Mutations in a nanobody designed against a DUF1659 protein

The target is a DUF1659 domain-containing protein from Savagea, possibly a single domain of it: MMQFHFKRQTLKCTYENGLNDEGKEVFRSKTYANVNPEADAKSLRQVANALFSLSERALFQVETSQTSEIY

The starting nanobody, numbered sequentially like the target, is: QVQLQESGGGLVQAGGSLRLSCAASERISSFFSIGWFRQGPGKEREFAAAILTIIGTTYYADSVKGRFTISRDNDKNTVYLQMNSLKPDDTAVYYCAATTRVSRRALRDESEYSYWGQGTQVTVSS

A model of the two together, with the target as the first chain:
């Protein structure tokens, strides 16, 4: 029987990165490539919040992506 | 009861390498950070390295940066400290420590770590 086998998980944090010359918001992202697959959504959000809690860069969006091999 | 057990310490010549292991009694994903602190003869305990166990980000004291590498193996519930280019000044008891406190600012502060191993001796001879 074919199954999904975990390969990797990423966490992508998108944050505010100031204003451009036209006064519009600029966003940037940081991606963490070695996320522990046992982490639940609450834990991932808490870590992201902690990473940006003392920053001028307000956290806008947190995404996770898993890659699995099928065999 | 969270338990941390260090291993891999010993006697090594200057310029040599050692790998320390810290085995946790629980999944390392239950901690925010696991790190290594060390205390040399007659010195205060100081930060050496830490890893954020969920995302894998690493931090180092300036004195070990470039020579020490911290890593994790999620399946084995173990954190490693690879110590290369060892110097006599690296002689210390090395302690593994873990925290569930979610605070980036305090990763280097031993007072933020709630769980501690018993320590493993590393001795670097000339």

All structures and outcomes here come from computational prediction, and none from measurement.

The first trial makes the mutation T57L in the nanobody's CDR2, and predicted affinity rises. Thr57 only grazes the target's Tyr32, whereas leucine packs against it. A longer, wholly nonpolar side chain probably covers the aromatic ring better than the short, partly polar threonine. The T57L design becomes the incumbent, the best design so far and the basis for the next trial.

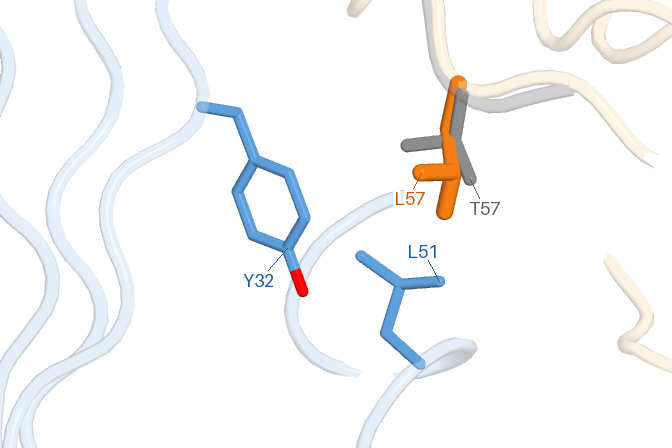
T57L beside target Tyr32 and Leu51, with the old side chain gray, the new one orange and target residues blue. Only one of the repeated predictions is pictured each time, with dashes for its possible hydrogen bonds; the discussion ignores those that don't recur across predictions.

Trial 2 introduces S29A in CDR1, and predicted affinity is essentially unchanged. The serine hydroxyl forms a hydrogen bond with the target's Glu38, while alanine merely brushes Glu38 and Asn36. That bond seems to be worth little on its own, perhaps because water can replace it. The incumbent keeps Ser29.

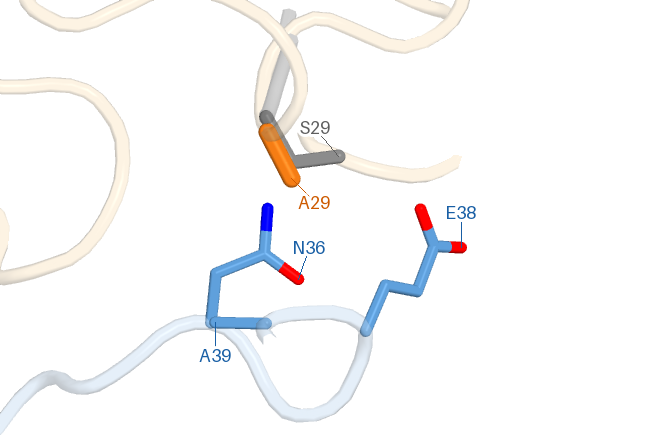
S29A with target Asn36, Glu38 and Ala39.

Trial 3 combines I54M in CDR2 with R104A in CDR3, and the modelled interface holds about level. Methionine preserves the main-chain hydrogen bond from binder position 54 to the target's Asn36 and still packs on Ala39, but exchanges Val47 for Ser43. Arg104 lies against the target's Leu51 and hydrogen-bonds to its backbone, whereas alanine has only glancing contact with target Ala50, Ser53 and Leu54. The mutations may both be neutral or may offset each other. Neither is kept.

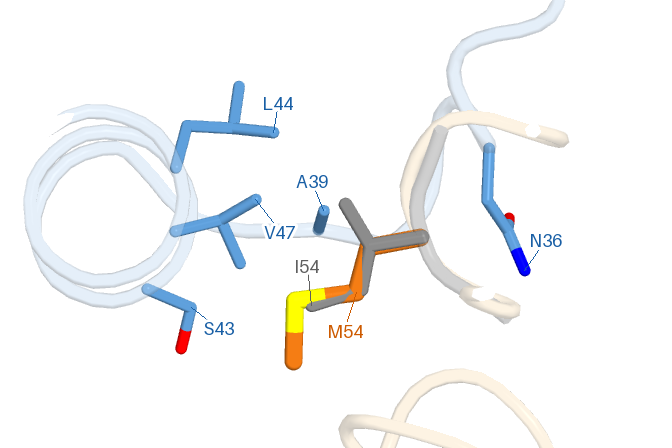
I54M with target Asn36, Ala39, Ser43, Leu44 and Val47.

In trial 4, I54L is computed to be favorable. Leucine retains the backbone bond to the target's Asn36 and the packing on Ala39, and leans toward Ser43 where isoleucine meets Val47. The two side chains are isomers, which suggests that the gain comes from shape: leucine branches one carbon farther from the backbone and may settle more easily against the start of the target's helix. The incumbent now carries Leu54 and Leu57.

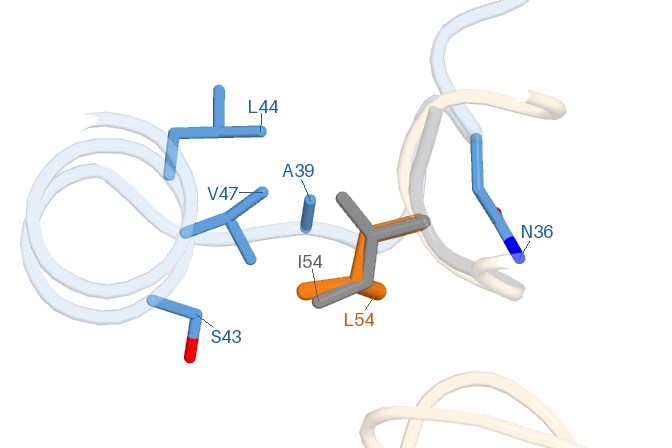
I54L with target Asn36, Ala39, Ser43, Leu44 and Val47.

With L54V in trial 5, predicted affinity falls. Valine keeps the backbone bond and returns to the isoleucine pattern, packing on target Ala39 and Val47 but not Ser43. The binder's Phe32 gains contact with target Ala50, without making up the difference. Shorter than leucine and branched next to the backbone, valine probably fills the site less well. Leu54 stays.

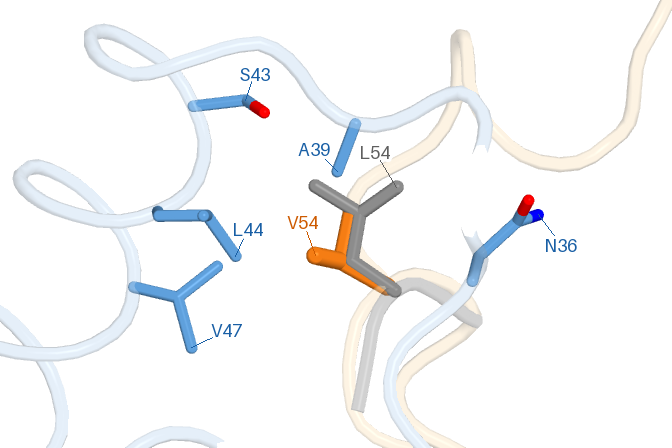
L54V with target Asn36, Ala39, Ser43, Leu44 and Val47.

Trial 6 places L52M in CDR2 and leaves predicted affinity about where it was. Leu52 sits at the fringe of the target's Val47 and Leu51. The more extended methionine packs on Leu51, and the binder's Leu54 picks up Val47. These added nonpolar contacts bring no evident benefit, so the incumbent is unchanged.

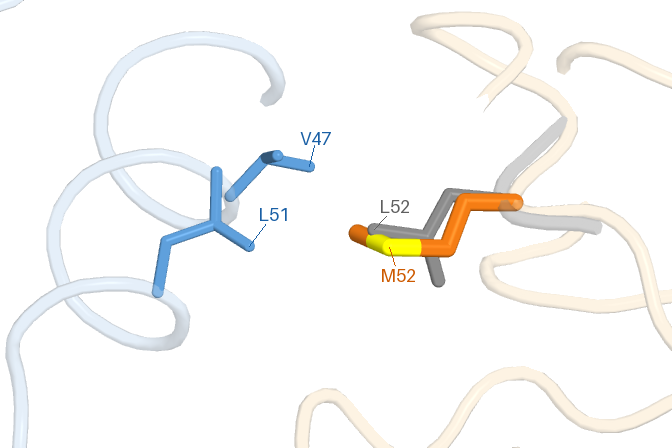
L52M with target Val47 and Leu51.

The mutation in trial 7 is R27L in CDR1, and the modelled interface deteriorates. Arg27 forms a salt bridge with the target's Glu38, which leucine scarcely reaches. The neighboring Ser29 also loses its hydrogen bond to that glutamate, although the binder's Leu54 gains packing on target Val47. Leaving the carboxylate without its positive partner is the likely cost. Arg27 is retained.

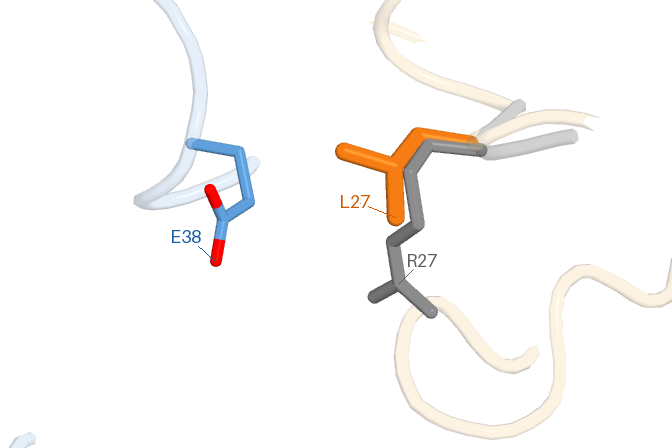
R27L with target Glu38.

Trial 8 tests L54Y, and predicted affinity falls steeply. The leucine fits against target Ala39 and Ser43 while its backbone bonds to Asn36. With tyrosine, the prediction yields no reliable placement of the nanobody, so new contacts cannot be described. A plausible inference is that the rigid ring is too large for a spot where the two backbones come so close. The mutation is dropped.

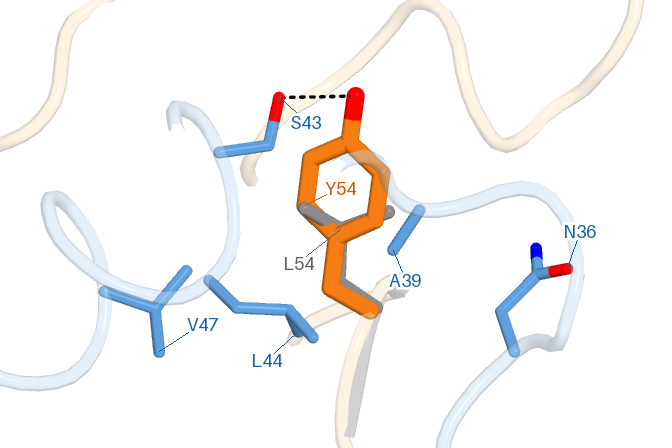
L54Y with target Asn36, Ala39, Ser43, Leu44 and Val47.

Trial 9 pairs G56N in CDR2 with S103E in CDR3, a combination computed to be strongly unfavorable. Asn56 forms a hydrogen bond to the backbone of target Asn34, which the glycine only skims. Glu103 finds no stable partner, where serine lightly touches target Ala50. The nanobody shifts, and its Phe32, Leu52 and Leu54 gain packing on target Gln46, Leu51 and Val47, respectively. Meanwhile, hydrogen bonds are lost from Ser29 to target Glu38, from framework Arg72 to the backbone of target Asn34, and from framework Asn74 to target Asn36. The new contacts appear to be a poor exchange for this polar network, though either mutation could cause the shift. Both are discarded.

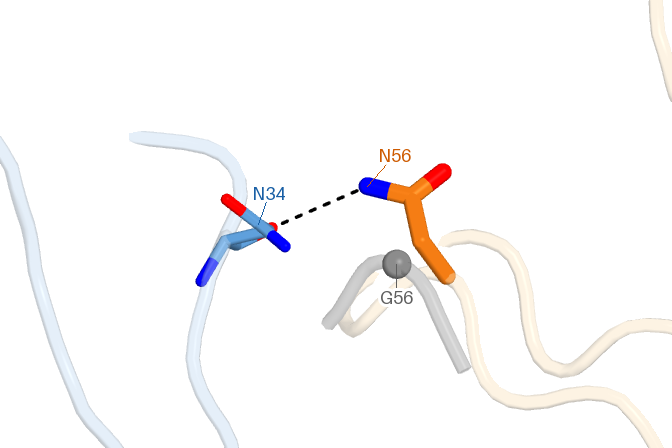
G56N with target Asn34.

S103T, in trial 10, makes no appreciable difference to predicted affinity. Serine's faint contact with target Ala50 disappears, and threonine makes no lasting contact of its own. The position seems to contribute little directly, at least with a small hydroxyl-bearing residue. The incumbent keeps Ser103.

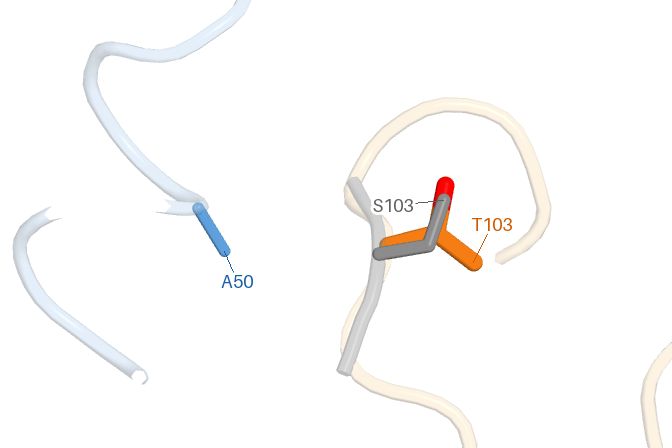
S103T with target Ala50.

Trial 11 brings in L54F, and the modelled interface deteriorates severely. In place of leucine's defined fit on target Ala39 and Ser43, there is again no dependable arrangement of the complex. Phenylalanine lacks tyrosine's hydroxyl yet behaves similarly, which points to the bulk and rigidity of the ring as the difficulty. Leucine remains.

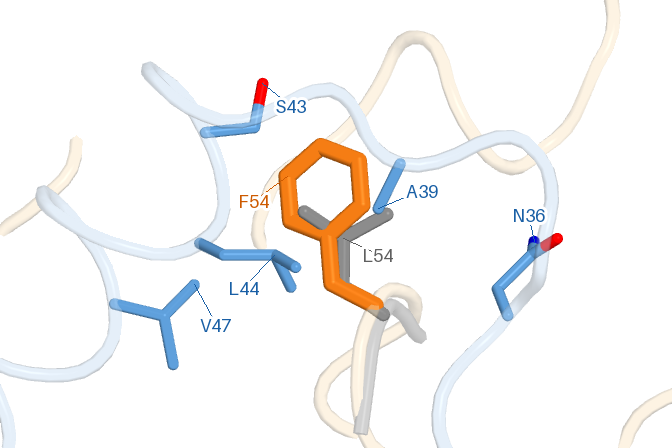
L54F with target Asn36, Ala39, Ser43, Leu44 and Val47.

In trial 12, R27N lowers predicted affinity. Asparagine replaces the salt bridge to target Glu38 with a hydrogen bond, and Ser29 loses its own bond to that residue. The binder's Arg104 gains packing on target Ala50. A short, neutral donor apparently cannot stand in for arginine's charge and reach, and the mutation is not carried forward.

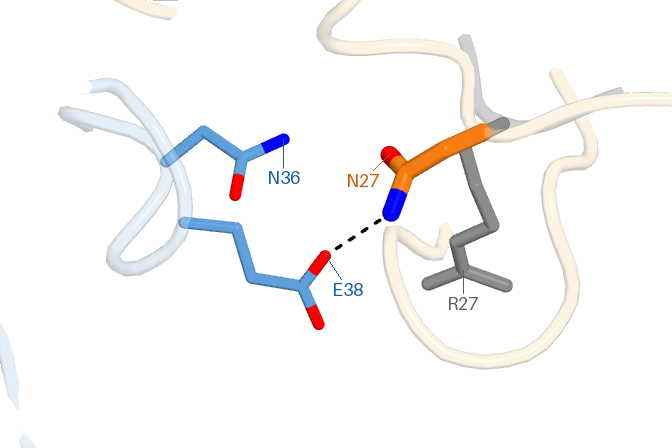
R27N with target Asn36 and Glu38.

Trial 13 makes two mutations in CDR3, R104M and E110P, and predicted affinity rises sharply. Arg104 hydrogen-bonds to the backbone of target Leu51, whereas methionine packs on both Ala50 and Leu51. A flexible, uncharged side chain plausibly suits this nonpolar face of the helix. Binder position 110 has no consistent contact with the target as either glutamate or proline, but proline could act indirectly by stiffening the loop, so the gain belongs to the pair. Both join Leu54 and Leu57 in the new incumbent.

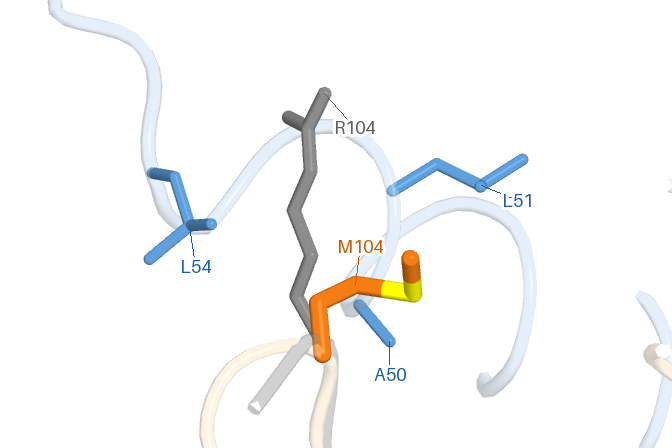
R104M with target Ala50, Leu51 and Leu54.

Trial 14 combines S29L in CDR1 with G56T in CDR2, and predicted affinity falls a long way. Leu29 gives up the hydrogen bond to target Glu38 and packs against Glu38 and Asn36, while the binder's Asn74 loses its packing on Asn36. Thr56 only grazes target Ala33 and Asn34, much as glycine grazes Asn34. Since alanine is tolerated at position 29, the lost bond is an unlikely explanation by itself. Leucine may crowd a polar patch, or threonine may strain a backbone suited to glycine. Neither is adopted.

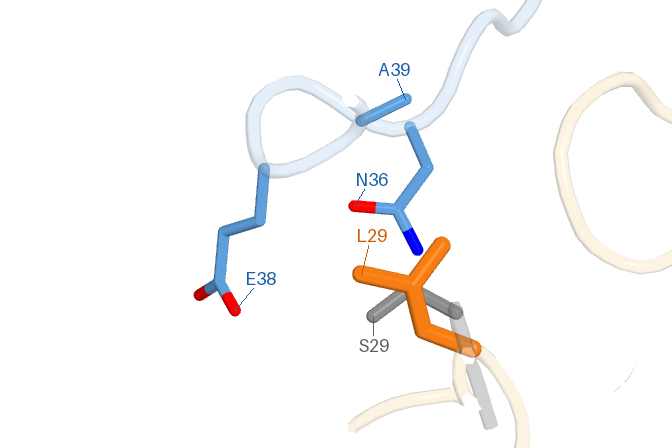
S29L with target Asn36, Glu38 and Ala39.

The CDR2 mutation T53Q, in trial 15, is computed to be unfavorable. Threonine and glutamine alike make only marginal contact with target Asn36, so the contacts do not explain the result. The incumbent keeps Thr53.

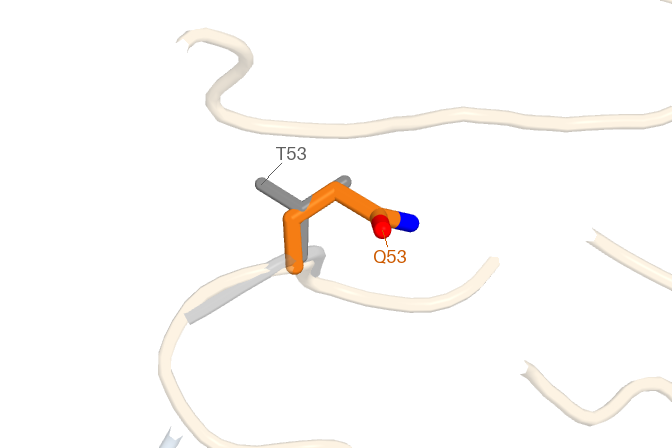
T53Q, with no target residue near enough to be drawn.

With M104F in trial 16, the modelled interface deteriorates. Phenylalanine packs on target Ala50 and Leu51 just as methionine does, but the binder's adjacent Arg105 loses its packing on the target's Leu54. Nonpolar character alone seems insufficient, and the stiff ring may displace its neighbor where methionine can bend to fit. Met104 stays.

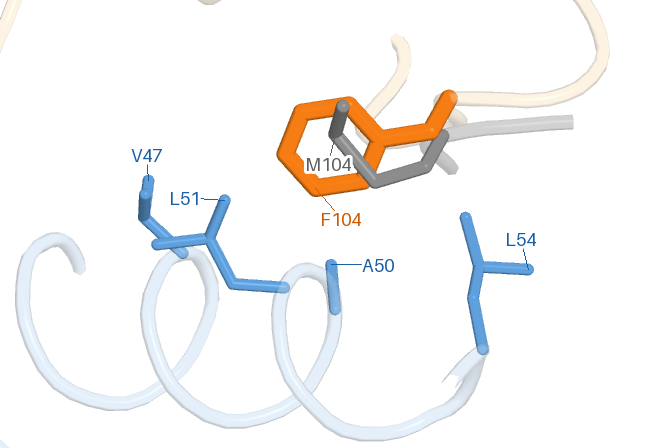
M104F with target Val47, Ala50, Leu51 and Leu54.

Trial 17 tests S29N, and predicted affinity falls. Asparagine hydrogen-bonds to target Glu38 as serine does, so the contacts reveal no obvious loss. Taken with the tolerated alanine and the unfavorable pair containing leucine, the result suggests that small size matters more here than hydrogen bonding. Serine is retained.

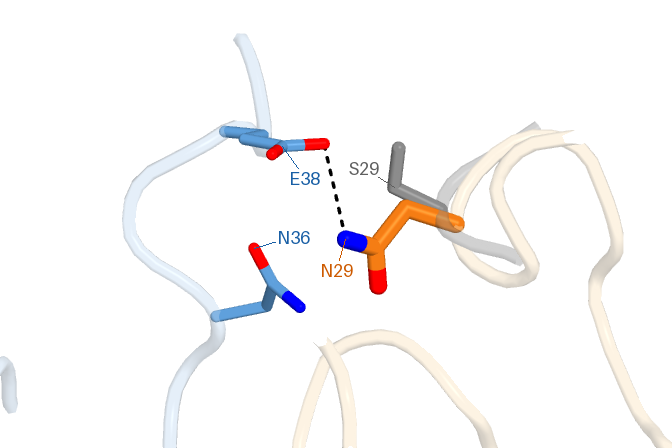
S29N with target Asn36 and Glu38.

Trial 18 joins the reversion L57T to M104H, and the modelled interface deteriorates greatly. Leu57 packs on target Tyr32 and Leu51, whereas threonine hardly reaches Tyr32. Met104 covers target Ala50 and Leu51, whereas the more polar histidine only brushes Ala50. Nonpolar packing is thus lost from both loops around Leu51. The first trial suggests that the reversion accounts for some of the decline, but histidine's share is not isolated. The incumbent stands.

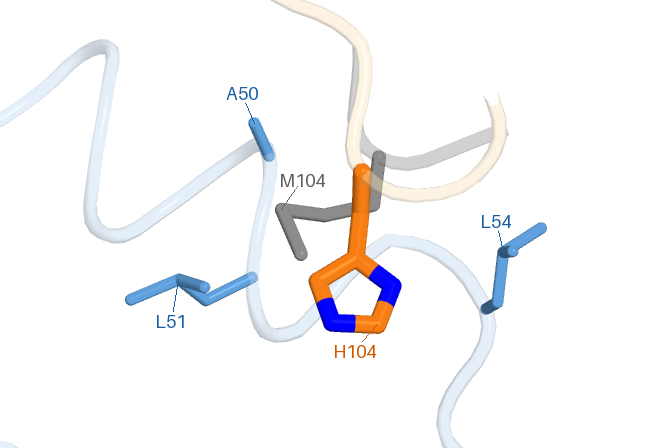
M104H with target Ala50, Leu51 and Leu54.

In trial 19, R27T is computed to be unfavorable. Threonine forms a hydrogen bond to target Glu38 in place of the salt bridge. As with asparagine, keeping a polar contact is not enough, which supports the inference that this site prefers a long, positively charged side chain. Arg27 remains.

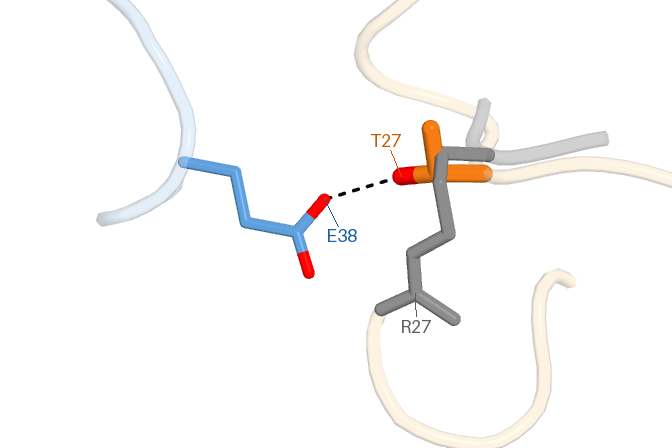
R27T with target Glu38.

The best design overall comes from trial 13 and carries I54L, T57L, R104M and E110P. Its predicted affinity is far above that of the starting nanobody, and its interface is modelled with moderate confidence.

Its sequence is: QVQLQESGGGLVQAGGSLRLSCAASERISSFFSIGWFRQGPGKEREFAAAILTLIGLTYYADSVKGRFTISRDNDKNTVYLQMNSLKPDDTAVYYCAATTRVSMRALRDPSEYSYWGQGTQVTVSS

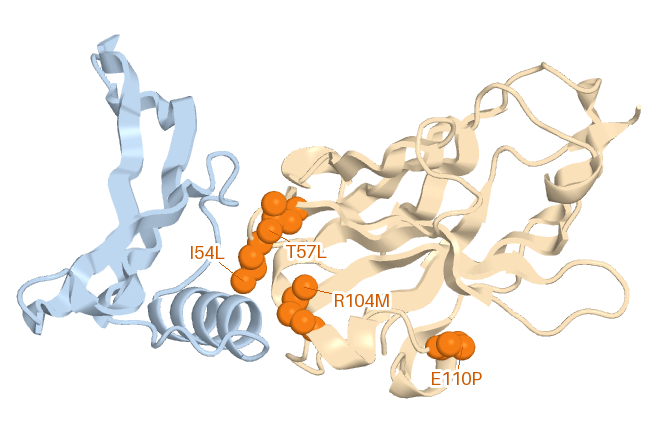
The whole final complex, with the target pale blue, the binder pale orange and side chains that differ from the start as orange spheres.

Against this target, the predictions favor aliphatic side chains fitted to the helix from Ser43 to Leu51 and the nearby Tyr32. On the binder, that means leucine at 54 against target Ala39, Ser43 and Val47, leucine at 57 against Tyr32 and Leu51, and methionine at 104 against Ala50 and Leu51, accompanied by Pro110, whose separate effect is unknown. Binder residues Phe32, Ile55, Val102 and Arg105 complete the packing, though no trial mutates them.

Along the target's loop from Asn34 to Glu38, the predictions favor polar partners: Arg27 for the salt bridge to Glu38, a small serine or alanine at 29, the backbone bond from binder Leu54 to Asn36, and the framework hydrogen bonds from Arg72 and Asn74. They disfavor aromatic rings at binder position 54 most clearly, and also valine at 54, phenylalanine at 104, neutral replacements for Arg27, asparagine at 29 and glutamine at 53. Replacing Gly56 calls for caution, since both designs that do so fare much worse in the models, although each carries a second mutation.